The target was a DNA-binding transcriptional regulator of the ArsR family from Dermacoccaceae.

Target sequence: MSLEDEALTELRASAHPVRLRMMSLLTGAAMSAAELARELDITQANASYHLRMLARAGQVEIAETESVRGGQAKKYRYRYPREKVSPNRKPPSGATPEEWQQYIHVLYRELVRRSEQRIDGQALSADAEVWVTPETWRKARELVHEASRLVHQEALRPHAADSVHVNFQAELFRMRDERDDTAGAE

Starting minibinder sequence: GVKVDVSGMTQKELEKLRGVITLIGLTLSLILYEIKPKTDPKSRKFKAQADEVFKLIRKIFNASEEAGRFVISNEDASELASKVVKAYEILMSN

Predicted structure:
């Protein structure tokens, strides 16, 4: 499976608020369906449904199996890719505009929900629709990618002692230049 | 209630049905996410019915995993359709 195919698969798997939250939780810890259900305040059947679909898509893996009353409980983990295409976050030529907008909608709704718990201090807010050189664009993507790697690779178990609960979202993409498009650059 | 006959479906047609069932689960989960803060009796009834749908979907997908391909009996297909219709009726009720 190509890197573009993996990115598209991850986009489609994450275009649901429950799945997005599960992948964040599983970044810092291996968790069972029951643990995820409690953390997300959903039923275990609902959580199991999403975990099965994420596992089929290859987005989470079984990290361990634990003996429990009545059988075994699988614990799942999401491992943030270290060596995947680092600056190529959004090149999927296969994603439709509707698929992209669905994903963006999920991110926006989650941002609204998370912001209800925002506290003062140490916040960063950034927005720009600008023109930059290709070199500046590459450097910007590298910086954001490094920040994302840091947050994901150093994520702790939910509610870990001496931790801070943070929101991190970033969407960087090139936009169509209408003057060039009308020149037939397609 | 609802009767569904899947006998005679090709494997290609069954994979399309698997897709529809997947979409049903995603849709119910999204609706549940949107009503999560609500504790009124209608919302509680819908949550319980949606949970029954998830349990049946899990049963069907477990059987399909064991079979190595998507399989579904007429009984399970009919039960799933009936439970989904009931969930919809609850959502649309006054």
């Amino acid at each position: 499976m190509s890197l573009e195919d993996e990115a598209l698969t991850e986009l489609r798997a994450s275009a649901h608020p429950v799945r997005l939250r599960m992948m964040s939780l599983l970044t810092g810890a291996a968790m069972s369906a029951a643990e995820l259900a409690r953390e997300l305040d959903i039923t275990q059947a609902n959580a199991s449904y999403h975990l099965r679909m994420l596992a089929r898509a290859g987005q989470v893996e079984i990290a361990e199996t634990e003996s429990v009353r009545g059988g075994q409980a699988k614990k799942y983990r999401y491992r943030y890719p270290r060596e995947k295409v680092s600056p190529n976050r959004k090149p999927p030529s296969g994603a439709t505009p509707e698929e992209w907008q669905q994903y963006i909608h999920v991110l926006y709704r989650e941002l609204v929900r998370r912001s209800e718990q925002r506290i003062d201090g140490q916040a960063l807010s950034a927005d720009a629709e600008v023109w930059v050189t290709p070199e500046t664009w590459r450097k910007a993507r590298e910086l954001v990618h490094e920040a994302s790697r840091l947050v994901h690779q150093e994520a702790l178990r939910p509610h870990a002692a001496d931790s801070v609960h943070v929101n991190f979202q970033a969407e960087l993409f090139r936009m169509r230049d209408e003057r060039d498009d009308t020149a037939g650059a397609e | 209630g609802v009767k569904v006959d899947v006998s005679g479906m090709t494997q290609k047609e069954l994979e399309k049905l698997r897709g529809v069932i997947t979409l049903i689960g995603l849709t119910l989960s999204l609706i549940l996410y949107e009503i999560k803060p609500k504790t009124d009796p209608k919302s509680r009834k819908f949550k319980a019915q949606a949970d029954e749908v998830f349990k049946l979907i899990r049963k069907i997908f477990n059987a399909s995993e064991e079979a190595g391909r998507f399989v579904i009996s007429n009984e399970d297909a009919s039960e799933l359709a009936s439970k989904v219709v009931k969930a919809y009726e609850i959502l649309m009720s006054n």

All structures and binding outcomes were computed predictions, not measurements.

## Mutant 1: position 62

When glutamate was modeled in place of binder Asn62, the complex was stabilized relative to the starting design, the initial reference. On helix 2, a hydrogen bond to target Arg52 became a salt bridge, and this charge pairing probably explained the gain. The mutant became the reference.

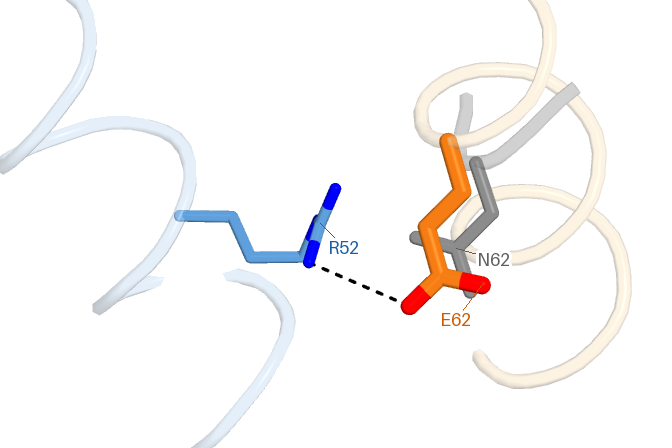
Glutamate (orange) in place of binder Asn62 (gray), with target Arg52 (blue). Dashes in these pictures mark polar contacts in a single prediction; some don't hold up in repeat predictions, and the text doesn't count them.

## Mutant 2: position 29

Threonine in place of binder Ser29 seemed to hurt predicted binding severely. The serine, on helix 1, had hydrogen-bonded to target Asn46 and His50 and rested against the latter. The mutant could not be placed reliably on the target, perhaps because this polar site lacked room for an added methyl group.

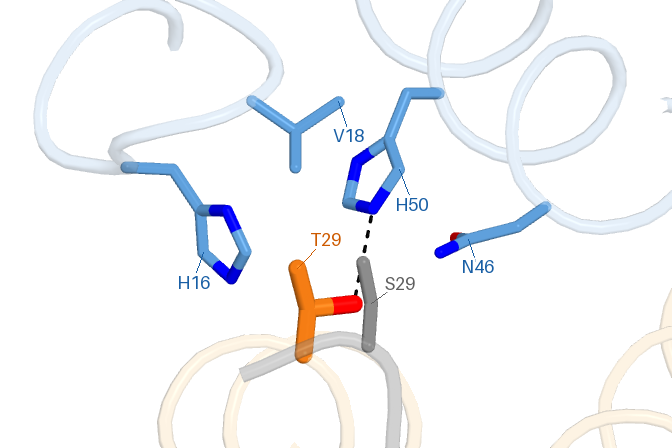
Threonine in place of binder Ser29, with target His16, Val18, Asn46 and His50.

## Mutant 3: position 25

Carrying leucine in place of Gly25, the binder was predicted to bind far worse than the reference. The glycine, on helix 1, had only grazed target Tyr49, and the mutant gave no dependable binding geometry. A bulky side chain may have prevented the helix from approaching closely.

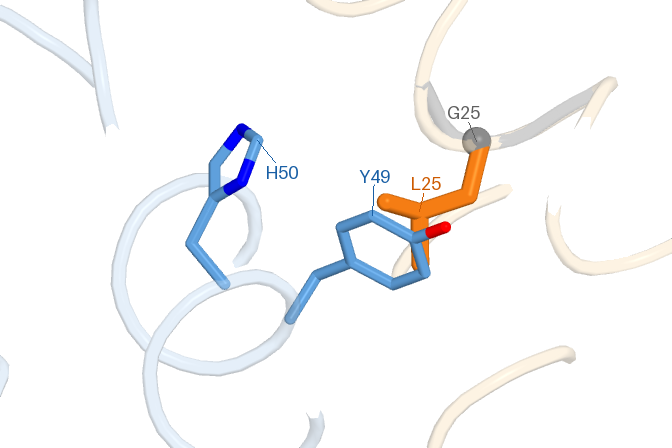
Leucine in place of binder Gly25, overlaid on the reference pose, with target Tyr49 and His50.

## Mutant 4: position 33

With glutamate in place of Tyr33, the binder was expected to attach less firmly. This helix 1 tyrosine had packed against target Pro17 and Arg21 and hydrogen-bonded to target Glu110 and Arg113. Those contacts may have mattered in this reference, although the mutant's placement was too uncertain to show what glutamate did.

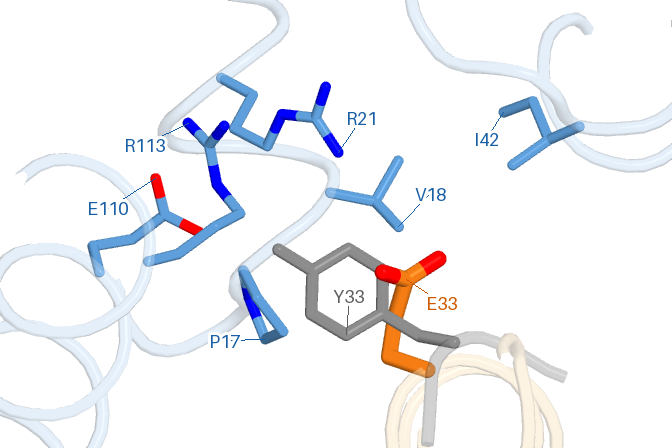
Glutamate in place of binder Tyr33, with target Pro17, Arg21, Glu110 and Arg113.

## Mutant 5: position 58

Modeling valine in place of binder Arg58 greatly stabilized the complex. The arginine had held a positive charge on helix 2 close to target Arg52, whereas valine nestled against target Ser48, Tyr49 and Arg52. Binder Phe61 also gained contact with target Tyr49. Relief of repulsion and better packing probably both contributed, and the replacement was kept.

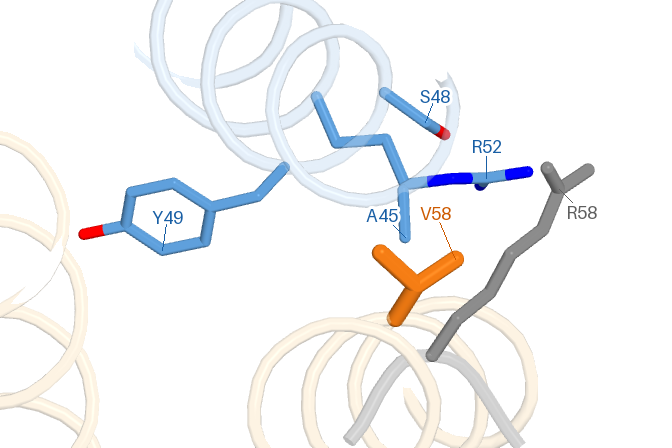
Valine in place of binder Arg58, with target Ser48, Tyr49 and Arg52.

## Mutant 6: position 51

Threonine in place of binder Asp51 appeared to weaken predicted binding greatly. On helix 2, both side chains lay against target Thr43, but only aspartate hydrogen-bonded to it. This suggested that the carboxylate supplied an acceptor that threonine's shorter reach could not match.

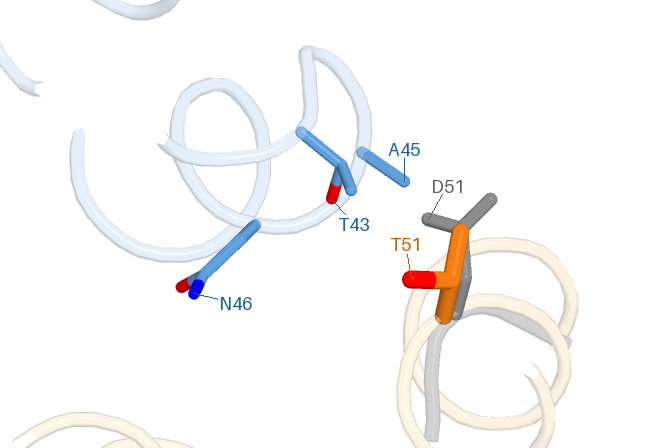
Threonine in place of binder Asp51, with target Thr43, Ala45 and Asn46.

## Mutant 7: positions 15 and 51

Carrying lysine in place of Glu15 and tyrosine in place of Asp51, the binder bound far worse than the reference in the prediction. No credible arrangement of the complex emerged. Binder Glu15, on helix 1, had made no lasting contact, while Asp51 had hydrogen-bonded to target Thr43. Disruption of that bond was plausible, but neither replacement was tested alone.

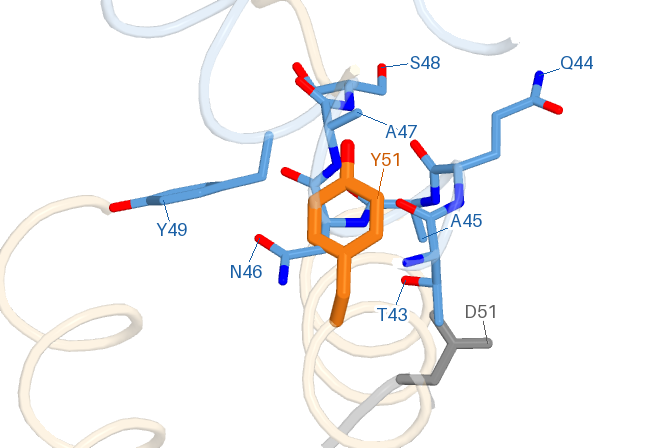
Tyrosine in place of binder Asp51, overlaid on the reference pose, with target Thr43, Ala45 and Asn46.

## Mutant 8: position 57

With arginine in place of Ile57, the binder was predicted to attach much less firmly. The isoleucine, on helix 2, had packed against target Tyr49, and the mutant had no well-defined bound position. A long, charged side chain probably suited this nonpolar contact poorly.

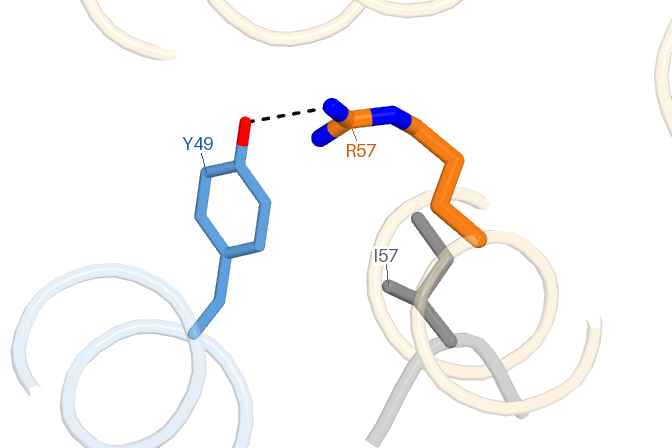
Arginine in place of binder Ile57, with target Tyr49.

## Mutant 9: positions 18 and 30

When the binder was modeled with aspartate in place of Arg18 and threonine in place of Leu30, the complex was strongly destabilized. On helix 1, aspartate turned a like-charge pairing with target Arg56 into a salt bridge, while threonine traded packing against target Pro17 for a hydrogen bond to target His16.

The binder also shifted: its Leu26 lost both packing and a backbone hydrogen bond with target His16, and its Ser29 no longer rested against target His50. These losses apparently outweighed the new polar contacts, though neither replacement could be singled out.

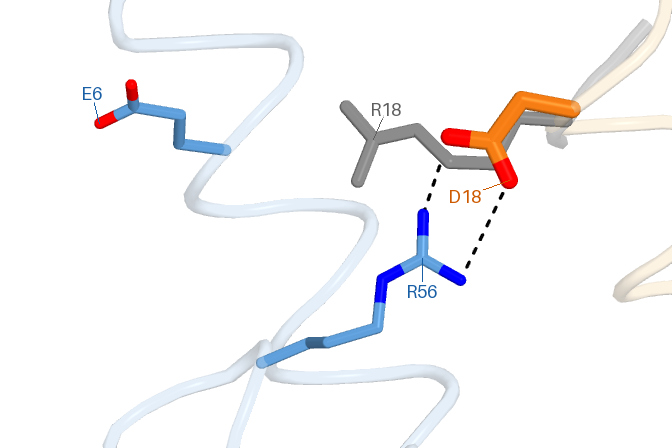
Aspartate in place of binder Arg18, with target Glu6 and Arg56.

## Mutant 10: position 15

Phenylalanine in place of binder Glu15 seemed very harmful to computed binding. The glutamate had no steady partner on the target, and the mutant's placement was unreliable, so the contacts did not explain the loss.

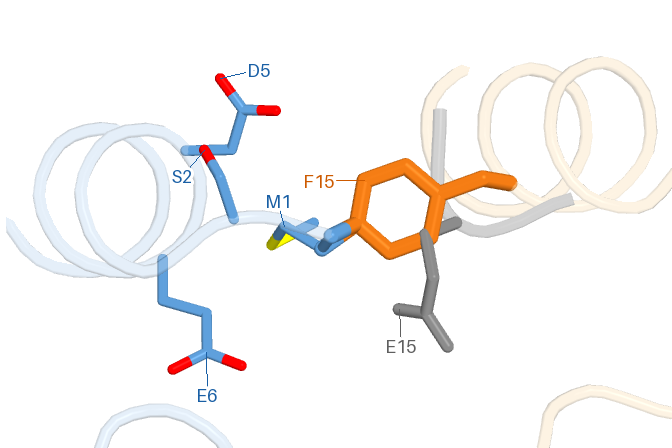
Phenylalanine in place of binder Glu15, with target Met1, Ser2, Asp5 and Glu6.

## Mutant 11: positions 26 and 33

Carrying glutamine in place of Leu26 and leucine in place of Tyr33, the binder was predicted to bind much like the reference. On helix 1, Gln26 preserved the backbone hydrogen bonds to target His16 and Tyr49, packed against both and added a hydrogen bond to target Arg19. Binder Leu33 lay against target Pro17 and Val18 without tyrosine's hydrogen bonds, and binder Leu30 gained contact with target His16. Gains and losses may have canceled, and neither replacement was kept.

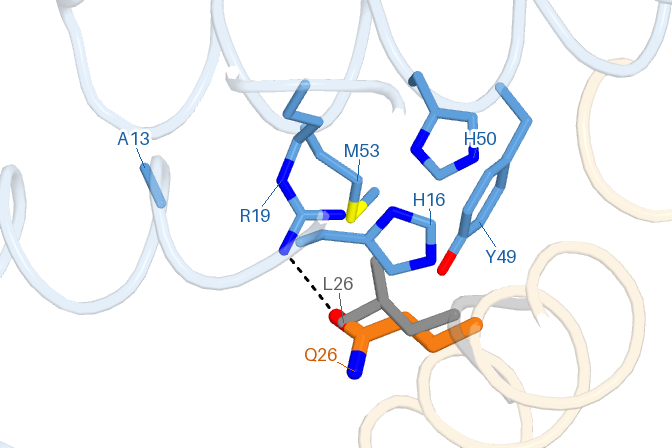
Glutamine in place of binder Leu26, with target His16, Arg19 and Tyr49.

## Mutant 12: position 18

With proline in place of Arg18, the binder was expected to hold the target less firmly. Arginine had packed against target Arg56 despite their like charges, whereas proline scarcely reached it. Binder Phe61 lost contact with target Tyr49, although new contacts formed with target Arg19, Asp41 and Ala45. Reduced packing or proline's tendency to distort helices may have been responsible.

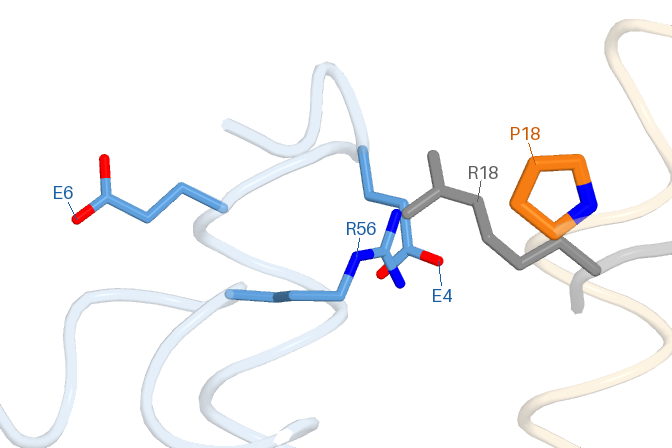
Proline in place of binder Arg18, with target Glu4, Glu6 and Arg56.

## Mutant 13: positions 33 and 58

Modeling the binder with isoleucine in place of Tyr33 and tryptophan in place of Val58 greatly destabilized the complex. No trustworthy pose was obtained. Isoleucine could not supply tyrosine's hydrogen bonds to target Glu110 and Arg113, and tryptophan may have crowded valine's site by target Ser48, Tyr49 and Arg52. The two effects were not separated.

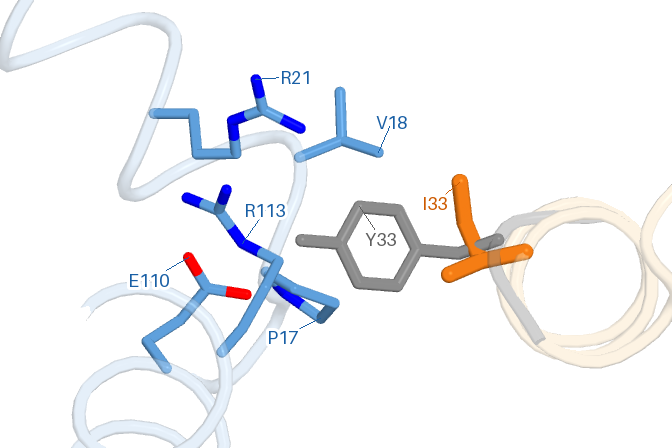
Isoleucine in place of binder Tyr33, overlaid on the reference pose, with target Pro17, Arg21, Glu110 and Arg113.

## Mutant 14: positions 26 and 61

Aspartate in place of binder Leu26, together with glutamate in place of binder Phe61, seemed to help predicted binding. Asp26 retained leucine's contacts and added a salt bridge to target Arg19 and a further hydrogen bond to target Tyr49. On helix 2, Glu61 gave up phenylalanine's contact with target Tyr49, lay against target Met53 and formed a salt bridge with target Arg56.

Binder Thr22 also gained a hydrogen bond to target Arg56, binder Lys36 a salt bridge to target Asp41, and binder Lys55 contact with target Ala45. Matching the target's arginines with acids probably helped, although individual contributions were unresolved. Both replacements entered the reference.

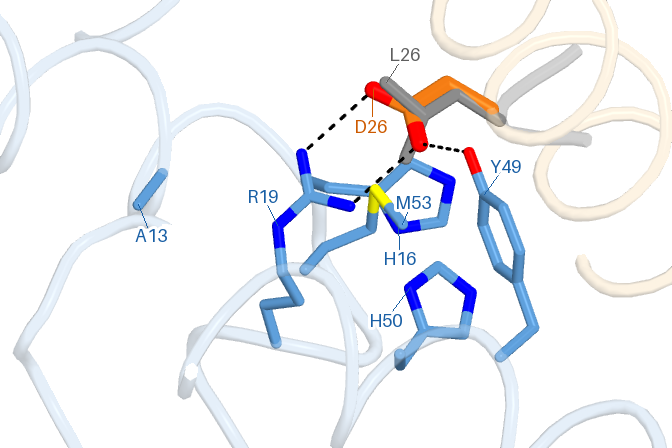
Aspartate in place of binder Leu26, with target His16, Arg19 and Tyr49.

## Mutant 15: positions 33 and 65

Carrying glutamate in place of Tyr33 and alanine in place of Glu65, the binder roughly matched the reference in computed binding. Glu33 stayed against target Val18 and exchanged contacts with target Pro17 and Glu110 for a salt bridge to target Arg21. Alanine removed a helix 2 salt bridge to target Arg52. Binder Thr22, Ser29 and Lys36 each lost an interaction, with target Met53, Asn46 and Asp41 respectively.

Glutamate at position 33 had been unfavorable in mutant 4, so its effect apparently depended on the surrounding sequence. The reference was retained.

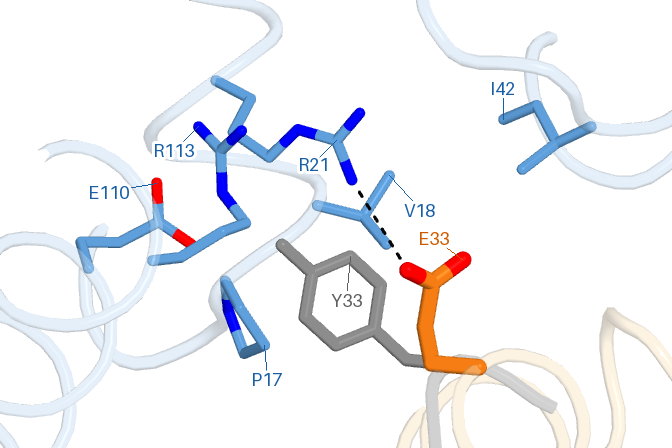
Glutamate in place of binder Tyr33, with target Pro17, Val18, Arg21 and Glu110.

## Mutant 16: position 34

With alanine in place of Glu34, the binder was predicted to attach about as firmly as the reference. Helix 1 lost its salt bridge to target Arg109, and binder Lys55 lost contact with target Ala45, suggesting that both interactions were dispensable. The replacement was not kept.

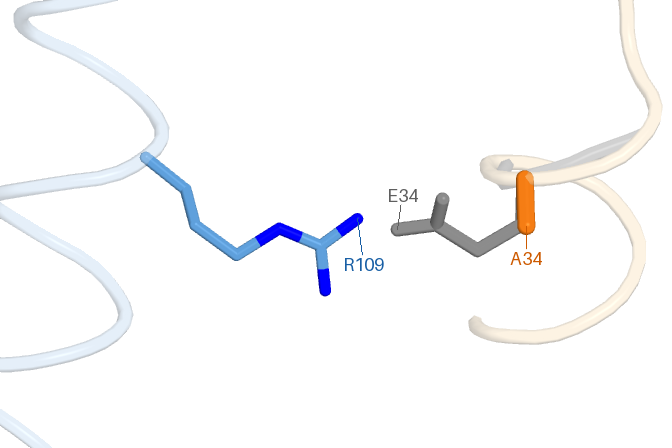
Alanine in place of binder Glu34, with target Arg109.

## Mutant 17: position 22

When tryptophan was modeled in place of binder Thr22, the stability of the complex was essentially unaffected. This helix 1 position kept its backbone hydrogen bond to target Tyr49 and its contact with target Met53, while trading a hydrogen bond to target Arg56 for packing against target Arg12. The added packing may have offset the loss of salt bridges from binder Lys36 and Glu61. The reference was unchanged.

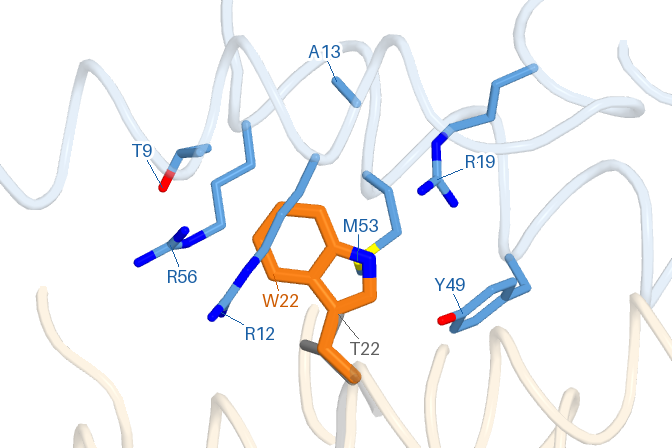
Tryptophan in place of binder Thr22, with target Arg12, Tyr49, Met53 and Arg56.

## Best design and target preferences

Mutant 14 ranked highest and was predicted to bind far better than the starting design. It carried aspartate in place of Leu26, valine in place of Arg58, and glutamate in place of both Phe61 and Asn62.

Final sequence: GVKVDVSGMTQKELEKLRGVITLIGDTLSLILYEIKPKTDPKSRKFKAQADEVFKLIVKIEEASEEAGRFVISNEDASELASKVVKAYEILMSN

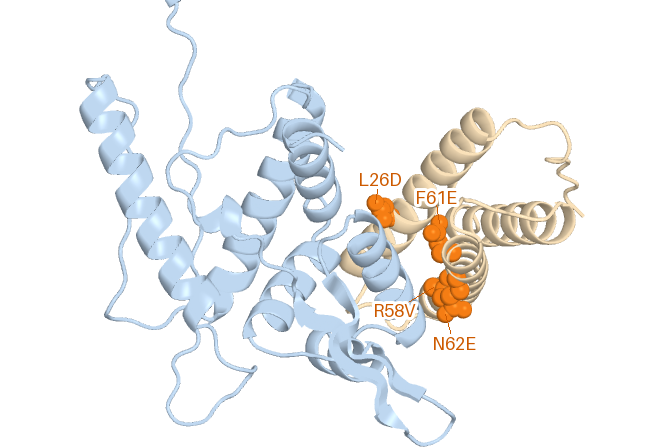
The final complex, with the target in pale blue, the binder in pale orange and side chains that differ from the start as orange spheres.

The predictions favored acidic side chains facing the target's arginines: binder Glu62 opposite target Arg52 and, tested as a pair, binder Asp26 and Glu61 opposite target Arg19 and Arg56. Around target Tyr49 they favored nonpolar packing from binder Ile57 and Val58, alongside Phe54, which was never varied. They also favored retaining the binder's small Gly25 and its hydrogen-bonding Ser29 and Asp51. Binder positions 22 and 34 tolerated the replacements tried, while position 33 depended on context.

The predictions argued against positive charge at binder positions 57 and 58, added bulk at 25 and 29, threonine at 51, proline at 18 and phenylalanine at 15. A new salt bridge was not sufficient in itself, and the favored designs kept helix 1 seated against target His16, Pro17 and His50.